# A minibinder at the sheet edge of RimP

The target is the ribosome maturation factor RimP from Mycoplasma, possibly a single domain of it: METIMNIIDEILKKFTTQISYCKWLNTPEGRFLSIELNTHDLKEVNLITKEINNFIDEIDTNVNYYLDIFSKGIDLNIPFDELNNYIDKKIEITLNQPYKDKKVIEIILKENKIDELFGKINNKGQFQKIYIKKDNINKIQKVIFN

The starting design is a 74-residue minibinder: MRIRVWLDGNRIRVELRERREDGGYRIREESFAADSPDEDPEARARAMADRFEDEGDREEARDLLLALLAARQR

Computed backbone of the complex, before any changes:
Amino acid sequence: METIMNIIDEILKKFTTQISYCKWLNTPEGRFLSIELNTHDLKEVNLITKEINNFIDEIDTNVNYYLDIFSKGIDLNIPFDELNNYIDKKIEITLNQPYKDKKVIEIILKENKIDELFGKINNKGQFQKIYIKKDNINKIQKVIFN
Amino acid sequence: MRIRVWLDGNRIRVELRERREDGGYRIREESFAADSPDEDPEARARAMADRFEDEGDREEARDLLLALLAARQR
Repeated sequence: METIMNIIDEILKKFTTQISYCKWLNTPEGRFLSIELNTHDLKEVNLITKEINNFIDEIDTNVNYYLDIFSKGIDLNIPFDELNNYIDKKIEITLNQPYKDKKVIEIILKENKIDELFGKINNKGQFQKIYIKKDNINKIQKVIFN
Repeated sequence: MRIRVWLDGNRIRVELRERREDGGYRIREESFAADSPDEDPEARARAMADRFEDEGDREEARDLLLALLAARQR
């Protein structure tokens, strides 16, 4: 078996379109093989990770290794002028001033008014009306289900 | 599932999956041979679990690893 020092070149060759980089990363917890994937889709992330594991195992069946795999991010931000597309959907709102000691809340958006949002928030199993002034909103993000 | 531990052939894999701030995913994974003749499996499981920063994650990973090793015979 050739030296593991060439594993990065072999991974880049094998996964040319699926990854954007592959390099060694030194951290306090140890040395990781750091890989960025060219997808943000969880099913693809899981599949490519499994394929990478199988490929490394083929190169050296006895090597212990650590992977640090990153998918590319997506733009989760919802601009105010797109909020009407999210009526009746869950959104995540980061507030400037907290609501009941939480700076980040999840609501079901019901109405996008001129100066405020109207929605429903789950409070210990009960959905309650909530009105949020737009000037108290730092950012609004899509909610991604696992 | 945030933490997964499984036996993949002769490999034990420990995986921590986190959602990144930018909406992507981070997967930290350790893989090692399950039948190493020179290592105590329980000591190995503890060492792997200790790589997780969060105390709850360490306890969960350790419990899953030890259960997997106990279920794997010989």

The site centres on the target strand from Y65 to S71, which pairs with the binder's third strand. Beside it lies a helical face carrying the target's L42, V45, N46, T49, N53 and D57, with loops at either end. All structures and outcomes here are computed, and none has been measured.

Every substitution is in the binder. Each design is built from, and compared with, the best one so far, called the baseline.

## The face against the target helix

What does R13Y do, given that binder R13 lies against the target's N53, forms a salt bridge with D57 and hydrogen-bonds to Y65? The design is predicted to bind worse, and no reliable placement on the target emerges. Tyrosine has no positive charge, so losing the salt bridge is a likely cause.

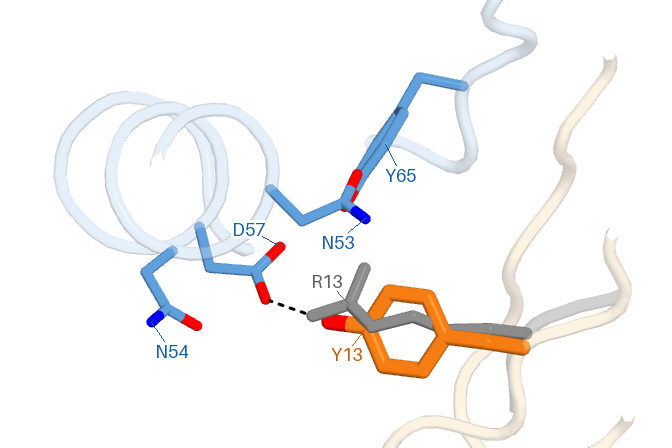
R13Y near the target's N53, D57 and Y65, with the old side chain gray, the new one orange and target residues blue. Only one of the repeated predictions is pictured each time, with dashes for its possible hydrogen bonds; a bond that most other predictions lack is treated as absent in the text.

How does R17L fare, replacing a second-strand arginine that hydrogen-bonds to the target's N46? It is predicted to boost binding and becomes the baseline. The leucine rests against the target's L42, and covering that nonpolar side chain is probably worth more than an exposed hydrogen bond that competes with water.

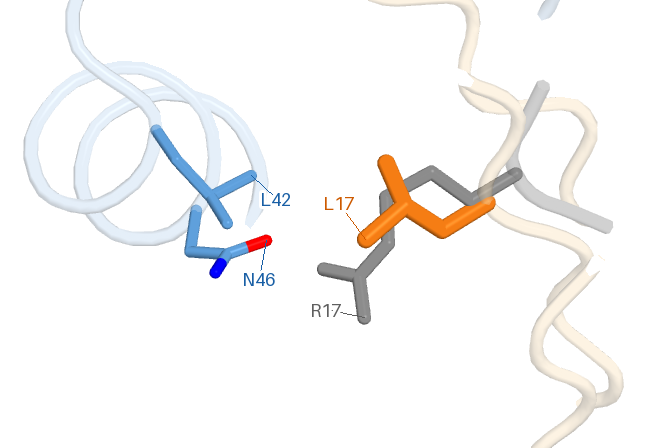
R17L beside the target's L42 and N46.

## The paired strands and their flanks

What happens when R13Y, R20K, R26M and E29D come together? Besides R13's contacts, binder R20 touches the target's F70 and bonds to the S71 backbone, R26 meets D68 and F70, and E29 hydrogen-bonds to N53 and pairs with the L67 backbone. This design is predicted to bind far worse, with no dependable pose. Losing the charges that face the target's D57 and D68 may matter, but the substitutions cannot be judged separately.

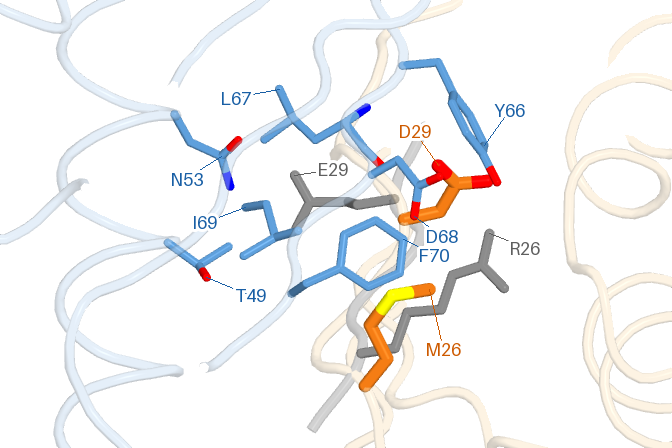
E29D and R26M overlaid on the baseline pose, near the target's N53, L67, D68 and F70.

What about R51W in the binder's first helix, where the arginine leans on the target's F32 and Y66? The substitution is predicted to diminish binding greatly, and the complex becomes uncertain. Aromatic neighbours might seem to suit tryptophan, but its broad, rigid ring may not fit where a flexible chain does.

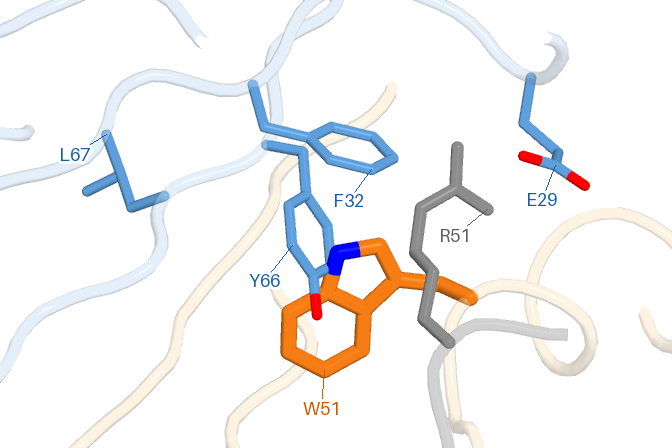
R51W overlaid on the baseline pose, beside the target's E29, F32 and Y66.

Where do R13S, E15Q, R20E and D22N lead? Binder R13 and R20 hold the contacts just described, E15 grazes the target's T49, and D22 sits against G73 and bonds backbone to backbone with I74. The combination is predicted to bind much worse and has no well-defined position. Removing positive charge opposite a fairly acidic site is a plausible cost, though no single substitution can be blamed.

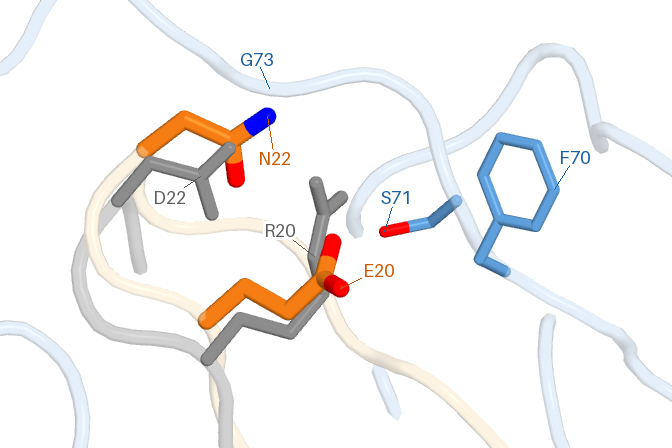
D22N and R20E near the target's F70, S71 and G73.

What comes of E29M, when the binder's glutamate hydrogen-bonds to the target's N53 and pairs with L67 through its backbone? The design is predicted to bind worse. The backbone pairing survives but the N53 bond is gone, which suggests that this position benefits from a polar tip.

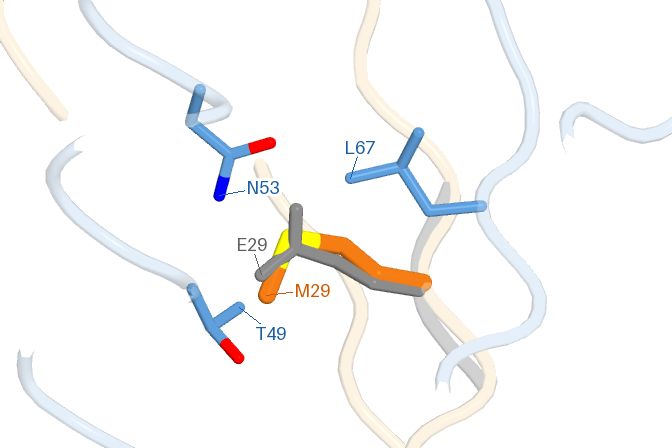
E29M among the target's T49, N53 and L67.

How do R20N, R28K, S31T and A33V fare as a set? Binder R20 contacts the target's F70 and S71, R28 brushes L67 and D68, S31 pairs with and nestles against Y65, and A33 bonds through its backbone to N64. Together they are predicted to diminish binding sharply, leaving no trustworthy pose. Threonine and valine add branches near the backbone and could crowd the paired strands, although the other substitutions may contribute as well.

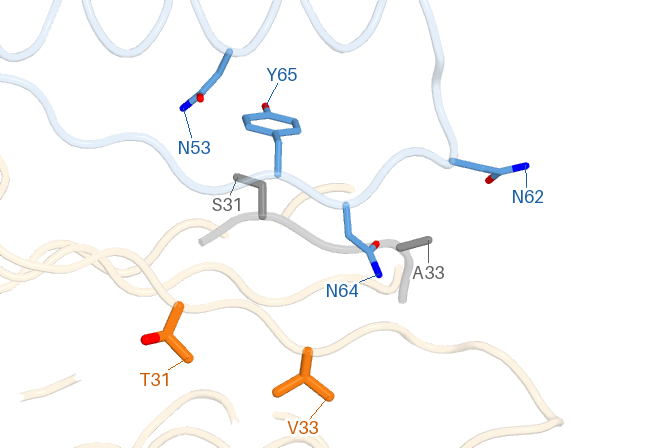
S31T and A33V overlaid on the baseline pose, near the target's N62, N64 and Y65.

## Contacts along the second and third strands

What does R11L do? Binder R11 lies against the target's D57 and Y65, forms a salt bridge with D57 and hydrogen-bonds to the backbone of T61 and V63. The design is predicted to bind far worse and cannot be placed with confidence. Arginine can serve an acid and backbone carbonyls at once, whereas a leucine side chain serves neither, which probably explains the loss.

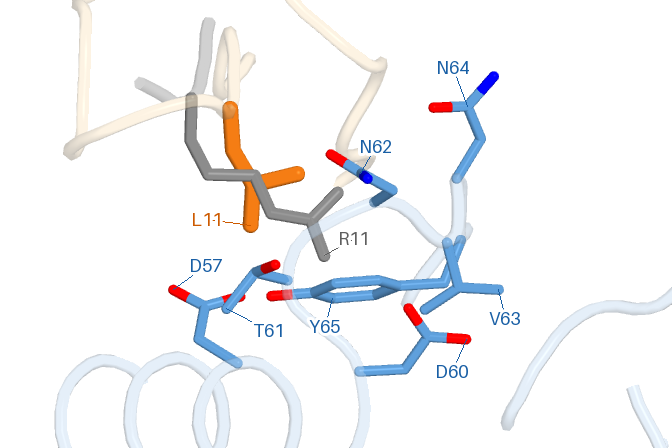
R11L overlaid on the baseline pose, facing the target's D57, T61, V63 and Y65.

And R26Q, where the arginine forms a salt bridge with the target's D68 and lies against F70? It is predicted to diminish binding severely, with no settled arrangement of the two chains. Glutamine is polar, but shorter and neutral, so the position seems to need arginine's charge, its reach or both.

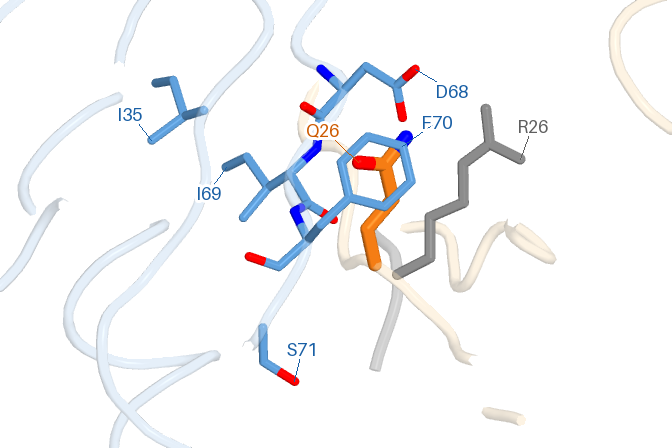
R26Q overlaid on the baseline pose, beside the target's D68 and F70.

What follows from L17A, at the leucine that touches the target's L42? The design is predicted to bind worse. Alanine makes no lasting contact, and binder I27 also loses touch with the target's T49. The leucine's benefit therefore seems to involve its nonpolar bulk, beyond simply removing the original arginine.

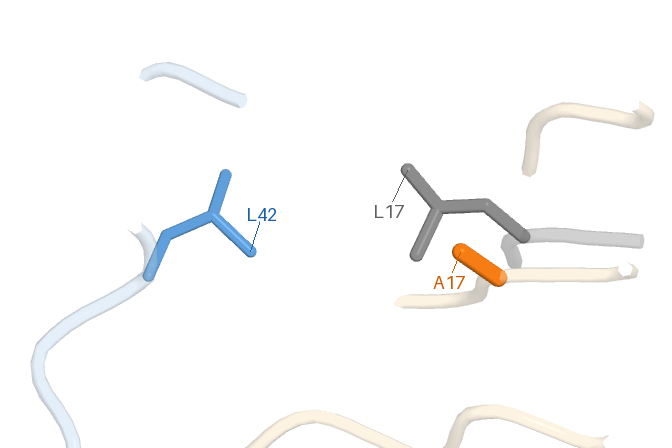
L17A opposite the target's L42.

How does S31I fare, given that the serine sits against the target's Y65 and shares backbone hydrogen bonds with it? The design is predicted to bind much worse and finds no convincing pose. Isoleucine generally suits strands, but here its branched bulk may push the backbones apart. That reading also fits the earlier set containing S31T.

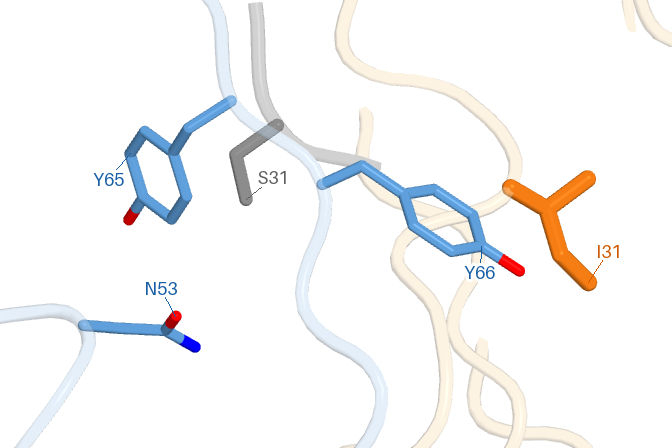
S31I overlaid on the baseline pose, next to the target's N53, Y65 and Y66.

What does R13Y do alone now that the baseline carries L17, with R13 still contacting the target's N53, D57 and Y65? It is predicted to diminish binding greatly, again without a reliable placement. The leucine apparently cannot make up for the missing charge beside the target's D57.

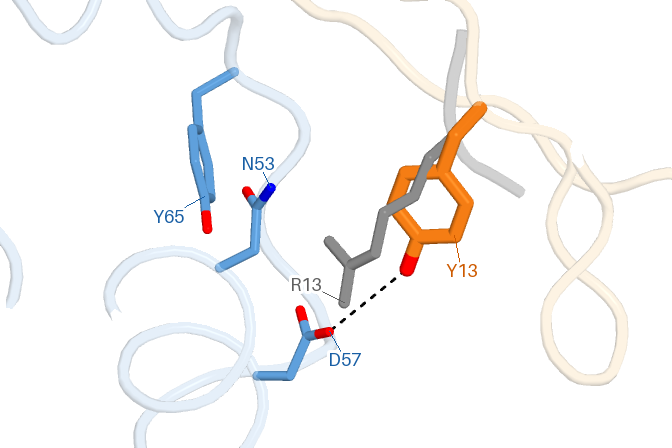
R13Y among the target's N53, D57 and Y65.

What about E29I, at the glutamate that bonds to the target's N53 and the L67 backbone? This design is predicted to bind worse. The backbone pairing holds and binder Y25 gains contact with the target's F145, but the N53 bond disappears. As with methionine, a nonpolar side chain seems a poor partner for that asparagine.

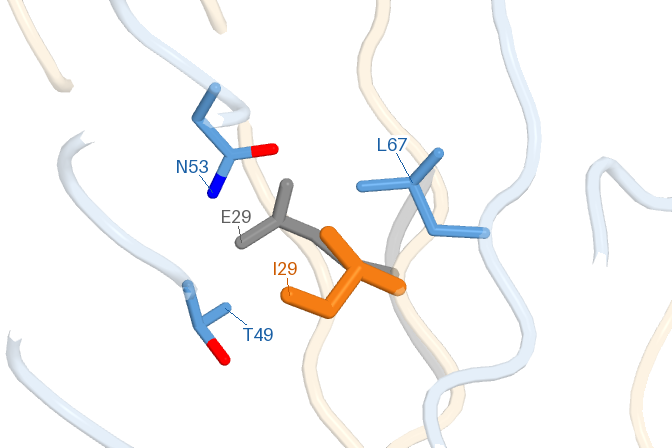
E29I among the target's T49, N53 and L67.

## The binder's helices and the ends of its edge strand

What is the joint effect of E29Q, M48F, R51T and E59Q? Binder E29 bonds to the target's N53 and L67, R51 leans on the target's F32 and Y66, and neither M48 nor E59 makes steady contact. The set is predicted to boost binding, and all four substitutions enter the baseline.

Binder Q29 keeps the hydrogen bonds and also presses against L67. F48 reaches the target's Y66, T51 touches the target's E29, and Q59 stays clear of the interface. A neutral hydrogen-bonding partner and a new aromatic contact are both plausible gains, but their shares are unknown.

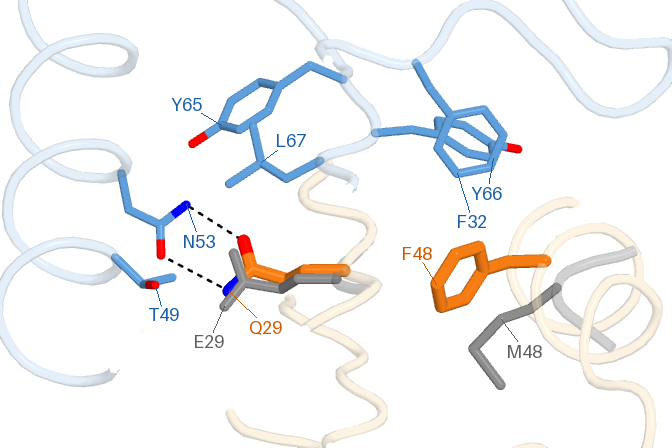
E29Q and M48F near the target's F32, N53, Y66 and L67.

How do Y25T, R26Y, F32Q and T51R fare? Binder Y25 touches the target's L42 and pairs with S71, R26 meets D68 and F70, F32 touches N64, and T51 touches the target's E29. The design is predicted to bind far worse, and its position is unresolved. Losing the D68 salt bridge would fit the R26Q result, but the other substitutions cloud the cause.

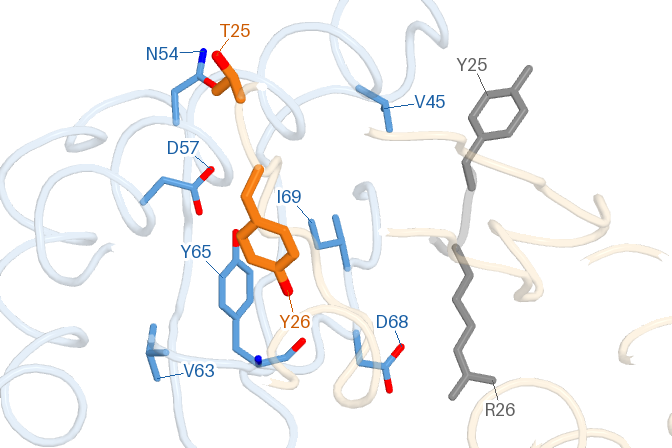
Y25T and R26Y overlaid on the baseline pose, with the target's V45, D68 and I69.

What does F32W do, enlarging the binder ring that rests on the target's N64? It is predicted to diminish binding substantially. The tryptophan makes no steady contact and the binder shifts, so that R11 loses its packing against the target's D57 and its bonds to the D60 and T61 backbone. The larger ring may disturb this whole end of the interface.

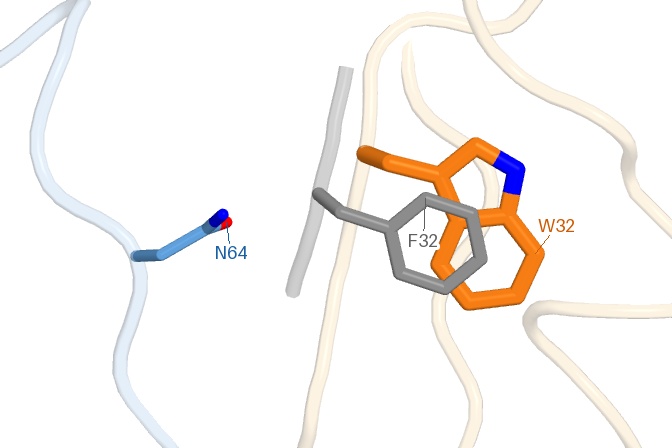
F32W beside the target's N64.

What comes of E30A, trimming a glutamate that lies against the target's Y66? The design is predicted to bind far better and becomes the baseline. Alanine still touches Y66. Binder F32 now reaches that ring too, A33 meets the target's N62 and R19 meets I144, while R44 loses contact with N64. Removing a bulky, charged group probably lets the surfaces settle closer, and may ease repulsion from this acidic site.

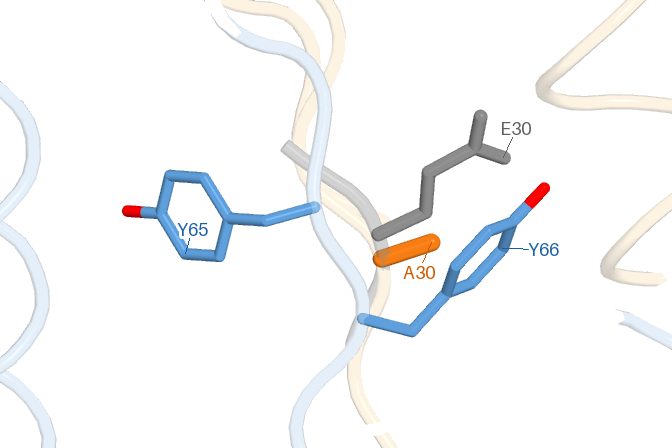
E30A beside the target's Y65 and Y66.

What about Y25E, where the tyrosine contacts the target's L42 and F145 and its backbone bonds to S71? The design is predicted to bind much worse. It takes a different pose, in which the glutamate pairs with the backbone of the target's I74 and hydrogen-bonds to Q141. A charged side chain is likely ill suited to the nonpolar patch that the ring covers.

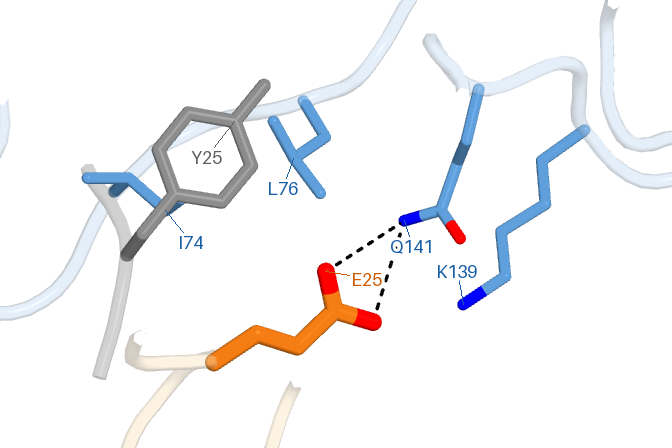
Y25E with the old binder overlaid on the new pose, near the target's I74, L76 and Q141.

Where do R19D, G24L, Y25M and R26W lead? Binder R19 lies against the target's I144 and F145, G24 skims S71 to G73, Y25 contacts L42, F145 and S71, and R26 meets D68 and F70. The set is predicted to diminish binding greatly and yields no credible pose. It removes both the ring at 25 and the charge at 26, echoing earlier losses, though no one cause is isolated.

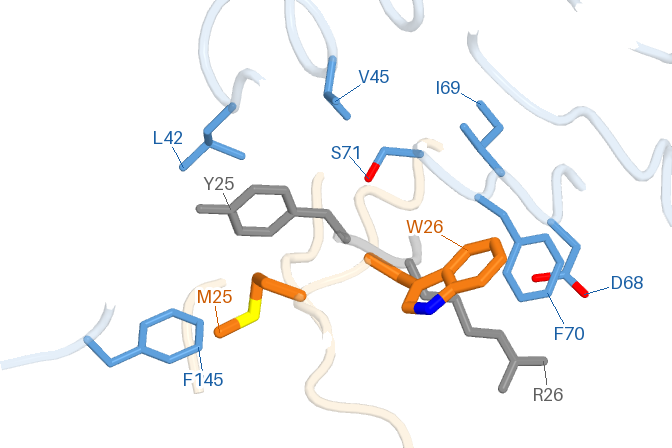
Y25M and R26W overlaid on the baseline pose, near the target's L42, D68, F70 and F145.

## What the target wants

The best design overall carries R17L, E29Q, E30A, M48F, R51T and E59Q. It has a confidently modelled interface and is predicted to bind far better than the start.

Its sequence is: MRIRVWLDGNRIRVELLERREDGGYRIRQASFAADSPDEDPEARARAFADTFEDEGDRQEARDLLLALLAARQR

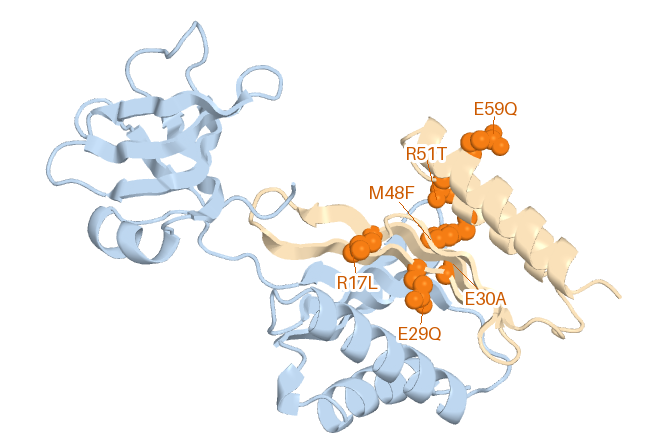
The final complex, with the target pale blue, the binder pale orange and side chains that differ from the start as orange spheres.

The predictions favor a binder that extends the target's sheet, with binder positions 25, 27, 29 and 31 pairing with the target's S71, I69, L67 and Y65. They favor arginines at 11 and 13 facing the target's D57, and at 26 facing D68. Binder R20 also contacts the target's F70 and S71, but it is never changed alone.

Around the target's L42 and F145, the predictions favor nonpolar cover from leucine at 17 and tyrosine at 25. Position 29 does best with a side chain that hydrogen-bonds to the target's N53. Near the target's Y65 and Y66, they favor small residues, alanine at 30 and serine at 31, with phenylalanine at 32. The support for Q29, F48 and T51 comes only as part of a group.

The predictions argue against removing the arginines at 11, 13 and 26, placing an acid at 25, putting a nonpolar side chain at 29, adding branched bulk at 31, or using tryptophan at 32 or 51.